# Nanobody substitutions against a GST N-terminal domain-containing protein

This site on a GST N-terminal domain-containing protein from Actinomycetota sets a partly hydrophobic helix beside the edge of a β-sheet, with charged side chains nearby. A binder has to cover nonpolar surface while making up for the water it strips from polar groups. The binder here is a nanobody (VHH). All structures and outcomes are computed predictions, and binding has not been measured.

Target sequence: MLELFQTEWCPGSRRIRQRLTELGLDYLNHQVPVEREQRTLLFGLTGSDTVPTLLLEDGSALVGEEEILAYLERHYDESEQADAHRAKAAKARRRYLEEECGCSPLLTH

Starting nanobody: QLQLVESGGGLVQAGGSLRLSCTASGSSDLNGWFRQGPGKEREFVASIKSSGGSTYYADSVKGRFTISRDNAKNTLYLQMNSLKSEDTAVYYCAASQIFTPDRLKIHWGKGTRVTVSS

Numbering runs sequentially along each chain and follows no antibody scheme. At the start, the nanobody's framework residues Phe34, Phe44 and Trp108 lie against the target helix spanning Thr40 to Thr46, while its CDR3 loop runs along the target strand around Ala61. Each round tests a substitution on the working design, meaning the best design so far.

Round 1. L104D, in CDR3, gives a far poorer predicted binder. The original leucine rests against target Thr46 and forms a backbone hydrogen bond with target Ala61. With aspartate, the nanobody cannot be placed reliably. A likely reason is the cost of pushing a carboxylate into a space that suits a nonpolar group. Leucine stays.

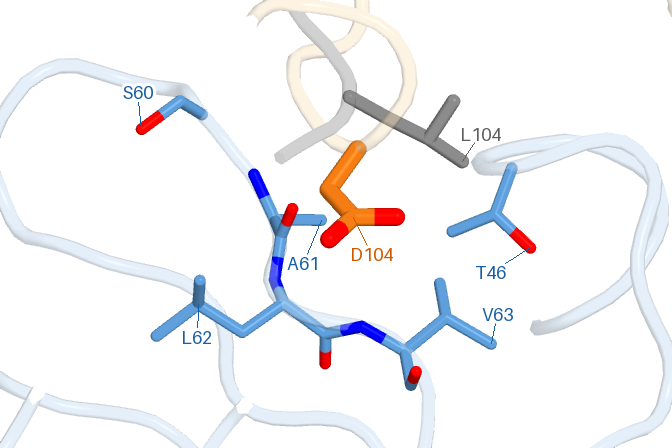
L104D laid onto the earlier design's pose, with the old side chain gray, the new one orange, and target Thr46, Ser60, Ala61, Leu62 and Val63 blue. Dashes in these pictures mark polar contacts in a single prediction; the description keeps to bonds found in a majority of the models.

Round 2. K105R, at the next CDR3 position, leaves predicted affinity about the same. Both residues hydrogen-bond to the backbone of target Asp58, though arginine gives up lysine's contact with target Ser60. Either long, basic side chain appears adequate, and the working design keeps lysine.

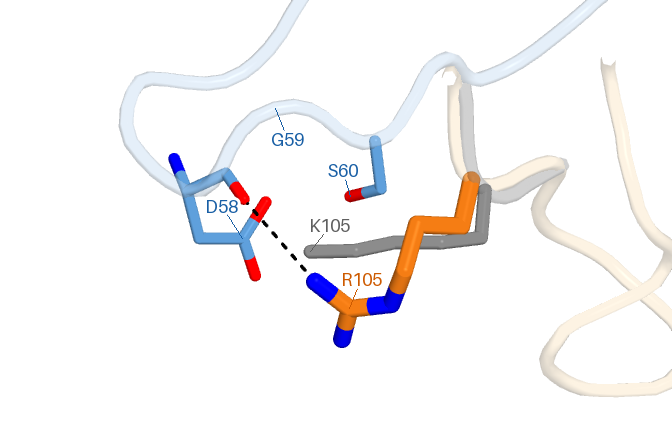
K105R beside target Asp58, Gly59 and Ser60.

Round 3. K49N, in CDR2, is about level with the working design by the score. Asparagine touches target Phe43 as lysine does, and binder Tyr56 now also reaches that ring. This contact seems not to need a positive charge. The substitution is not carried forward.

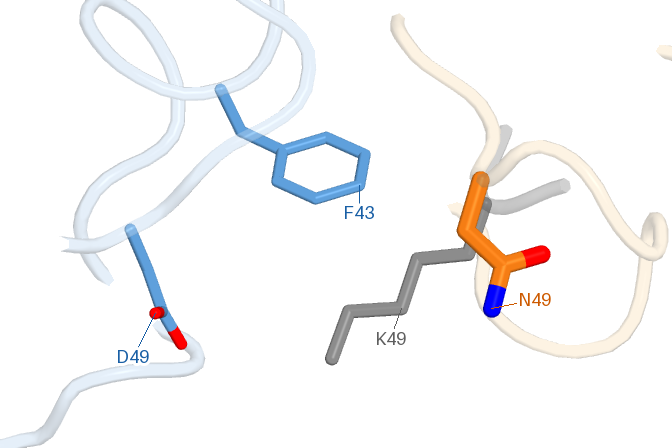
K49N with target Phe43 and Asp49.

Round 4. I106N, near the end of CDR3, is predicted to bind far worse. Isoleucine lies against target Leu45 and Ala61 while its backbone pairs with target Gly59. The asparagine variant has no dependable binding geometry, which suggests that a polar amide is a poor replacement for this hydrophobic contact. Isoleucine is retained.

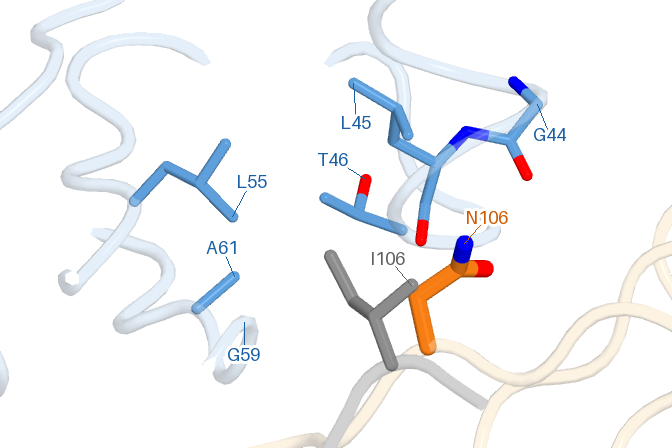
I106N among target Leu45, Thr46, Leu55, Gly59 and Ala61.

Round 5. K49T makes no appreciable difference to predicted affinity. Threonine keeps the contact with target Phe43, and binder Tyr56 joins it there, while binder Leu104 loses touch with target Thr46. Position 49 appears tolerant, since three quite different side chains serve about equally. Lysine remains.

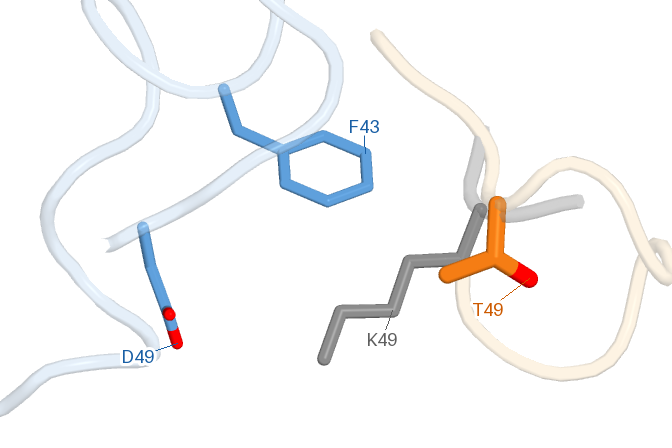
K49T with target Phe43 and Asp49.

Round 6. With D102I, in CDR3, predicted affinity is lower. Aspartate sits against target Glu67 and forms a salt bridge with target Arg74, whereas the placement of the isoleucine variant is uncertain. A branched hydrocarbon cannot make that bridge and may be ill suited to such charged surroundings. The substitution is dropped.

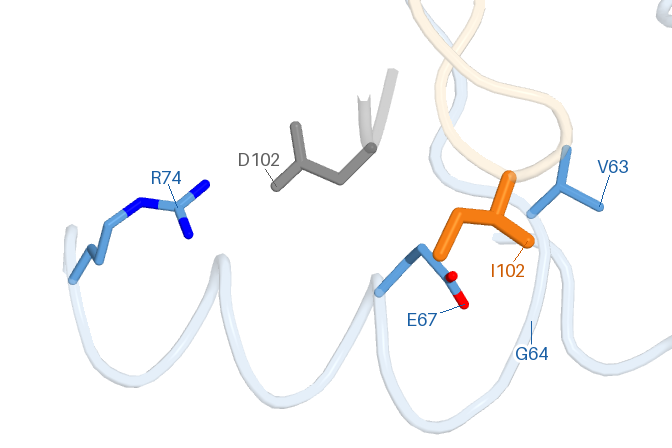
D102I laid onto the earlier design's pose, near target Val63, Gly64, Glu67 and Arg74.

Round 7. D102K gives a far better predicted binder. The bridge to target Arg74 goes, but residue 102 now forms a backbone hydrogen bond with target Val63 and lies against both Val63 and Glu67. Binder Arg103 switches its salt bridge from target Asp58 to Glu67. Binder Leu104 and Ile106 gain contacts with target Ala61 and Leu55, respectively, while binder Ser96 loses its packing against target Thr46. The gain plausibly comes from longer backbone pairing along the strand. Removing a negative charge beside Glu67 may help, but cannot be the whole reason, since isoleucine removes it too. D102K enters the working design.

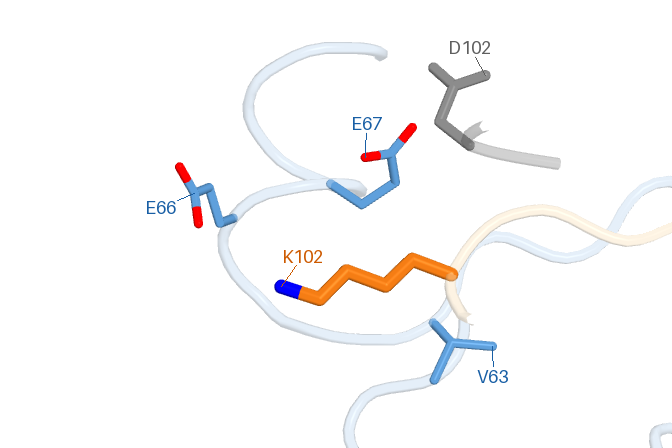
D102K with the old binder laid onto the new pose, near target Val63, Glu66 and Glu67.

Round 8. L104W is far inferior by the score. Leucine in the working design fits against target Thr46 and Ala61, and no trustworthy arrangement emerges with tryptophan. The indole is probably too large for the space between helix and strand, so hydrophobicity alone seems insufficient. Leucine is kept.

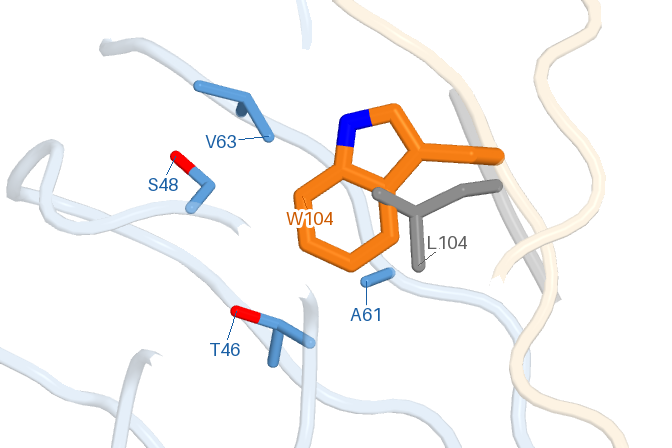
L104W among target Thr46, Ser48, Ala61 and Val63.

Round 9. L104T is predicted to bind worse. Threonine preserves the backbone pairing with target Ala61 and adds a hydrogen bond to the backbone of target Thr46, but loses leucine's packing against both. Elsewhere, binder Asn31 bonds to the backbone of target Gly44, binder Lys49 forms a salt bridge with target Asp49, and binder Ile106 trades packing against target Leu55 for Gly59. The added polar interactions apparently do not repay the lost nonpolar contact, and the variant is set aside.

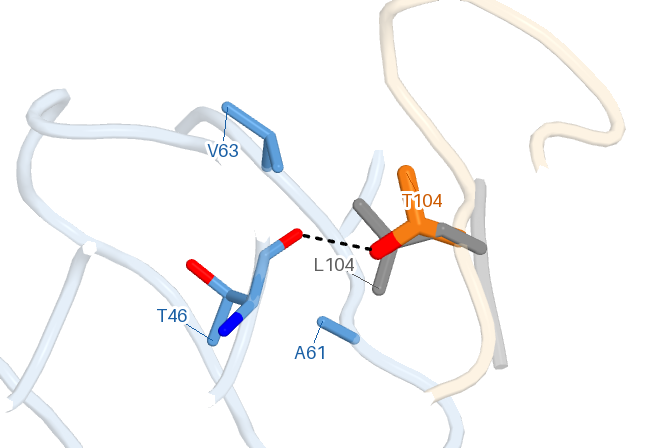
L104T with target Thr46, Ala61 and Val63.

Round 10. With I106K, predicted affinity is much lower. Isoleucine now touches target Leu45 and Leu55, and the lysine variant cannot be positioned with confidence. Placing a charge between these leucines would probably cost hydration without offering a partner in return. The working design is unchanged.

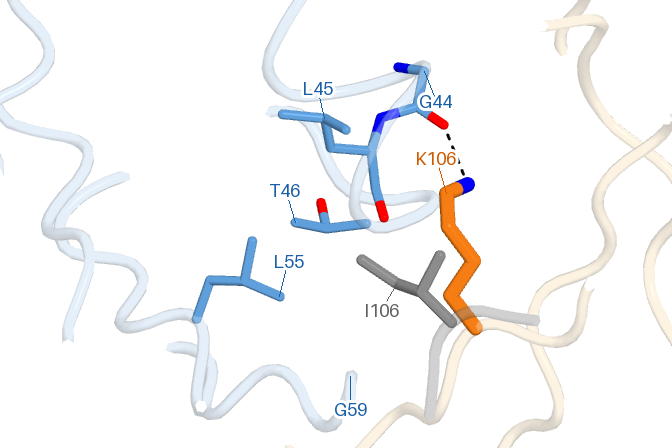
I106K among target Gly44, Leu45, Thr46, Leu55 and Gly59.

Round 11. I106V is predicted to bind about as well as the working design. Valine keeps the backbone bond to target Gly59 and the contact with Leu45, and touches Thr46 in place of Leu55. Binder Lys105 also settles against Gly59. A slightly smaller branched, nonpolar residue seems sufficient, but it brings no advantage and isoleucine stays.

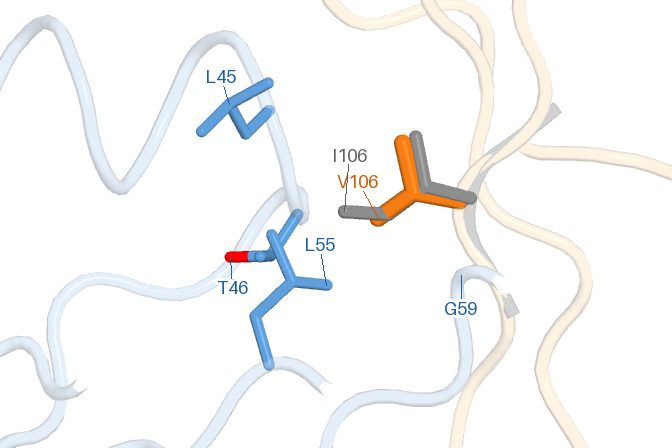
I106V with target Leu45, Thr46, Leu55 and Gly59.

Round 12. P101V, in the middle of CDR3, yields a poorer predicted binder. Proline and valine each only graze target Val63, so the contacts do not explain the result. Proline's constrained backbone may help shape the loop, and it is retained.

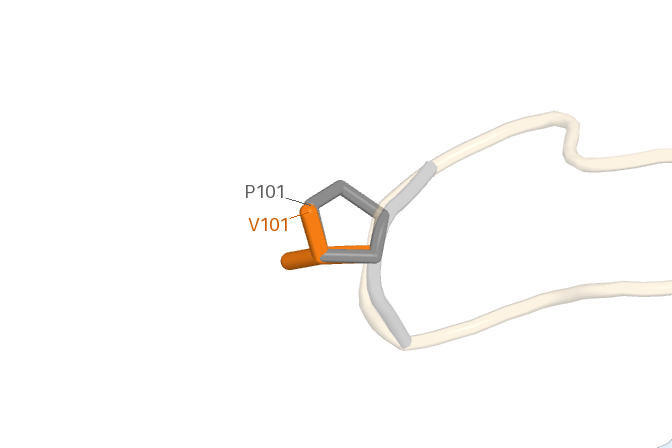
P101V, with no target residue near enough to be drawn.

Round 13. I106N, now on the design carrying Lys102, is inferior by the score. This time the variant has a readable interface. Asparagine keeps the backbone pairing with target Gly59, touches Gly59 and Leu45, and hydrogen-bonds to the Leu45 backbone, but no longer reaches Leu55. Binder Leu104 loses its packing against target Ala61, while binder Lys49 gains a salt bridge with target Asp49. As in round 9, new polar bonds seem a poor exchange for hydrophobic fit. The substitution is not kept.

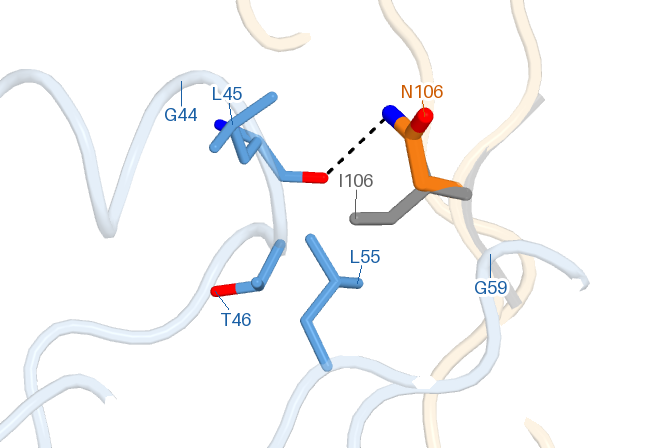
I106N among target Gly44, Leu45, Thr46, Leu55 and Gly59.

Round 14. With K102N, predicted affinity is higher. Asparagine retains the backbone pairing with target Val63 and the contact with Glu67, and replaces lysine's packing against Val63 with another hydrogen bond to its backbone. That bond may contribute, and a positive charge at 102 is evidently not required. The improvement comes even though binder Arg103 now lies near the like-charged target Arg74. Asn102 is carried forward.

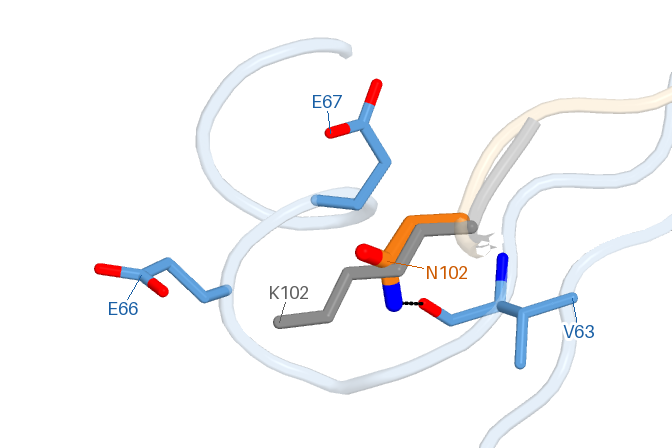
K102N beside target Val63, Glu66 and Glu67.

Round 15. L104G is a far poorer predicted binder. Glycine still makes the backbone hydrogen bond with target Ala61, but has no side chain to set against Thr46 and Ala61. This points to leucine's nonpolar bulk as important in its own right, and leucine remains.

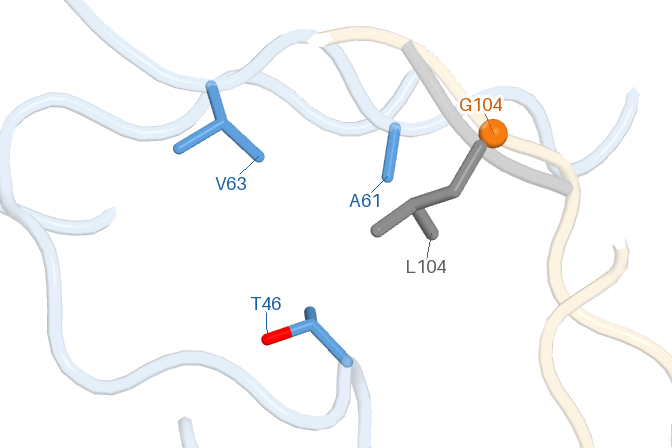
L104G with target Thr46, Ala61 and Val63.

Round 16. N102G leaves predicted affinity essentially unchanged. Glycine keeps only the backbone pairing with target Val63, losing the additional hydrogen bond and the contact with target Glu67. Asparagine's extra bond is therefore unlikely to explain round 14 alone, and a compact, uncharged residue may simply accommodate the pairing more easily. The working design keeps asparagine.

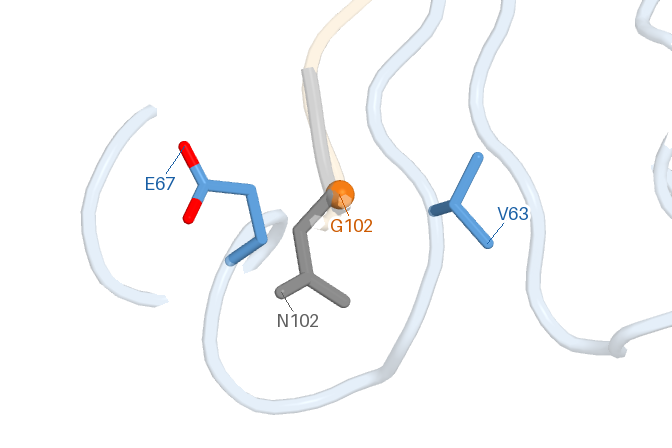
N102G beside target Val63 and Glu67.

Round 17. N31A, in CDR1, is predicted to bind better. In the working design, asparagine touches target Gly44 and hydrogen-bonds to the backbone of target Leu45. Alanine makes no persistent target contact, and binder Ser96 bonds to that backbone instead. Binder Ser47 and Lys49 lose contact with target Phe43, as does binder Tyr56 with target Thr40. The smaller residue may let the helix settle differently against the nanobody, although the contacts do not clearly account for the gain. N31A is kept.

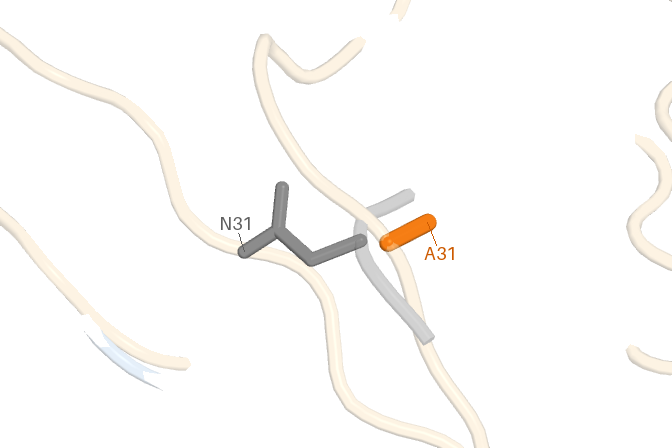
N31A with the old binder laid onto the new pose and no target residue near enough to be drawn.

The best design overall is the starting nanobody with N31A+D102N. It is a far better predicted binder than the start, and its interface is modelled with confidence.

Final nanobody: QLQLVESGGGLVQAGGSLRLSCTASGSSDLAGWFRQGPGKEREFVASIKSSGGSTYYADSVKGRFTISRDNAKNTLYLQMNSLKSEDTAVYYCAASQIFTPNRLKIHWGKGTRVTVSS

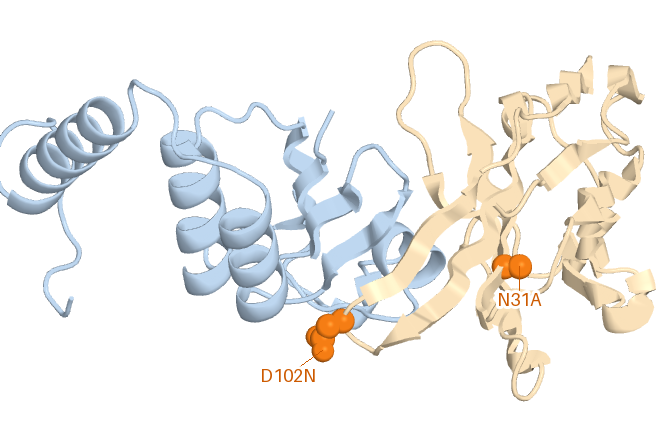
The whole final complex, with the target pale blue, the binder pale orange and the side chains that differ from the start as orange spheres.

The predictions favor a CDR3 that pairs with the target strand, with the backbones of binder residues 102, 104 and 106 bonded to target Val63, Ala61 and Gly59, respectively. Position 104 does best with leucine, a medium-sized nonpolar side chain against target Thr46 and Ala61. Position 106 takes isoleucine or valine against target Leu45. At 102, asparagine or glycine is preferred, followed by lysine. Proline is favored over valine at 101 and alanine over asparagine at 31, while 49 and 105 tolerate the alternatives tried.

Around this core, binder Phe34, Phe44, Tyr56 and Trp108 cover the target helix, and binder Arg42 and Arg103 form salt bridges with target Glu3 and Glu67, though none of these positions is tested by substitution. The predictions argue against aspartate or isoleucine at 102, charged or polar residues at 104 and 106, and either a very large side chain or none at 104, even where a substitution offers an extra hydrogen bond.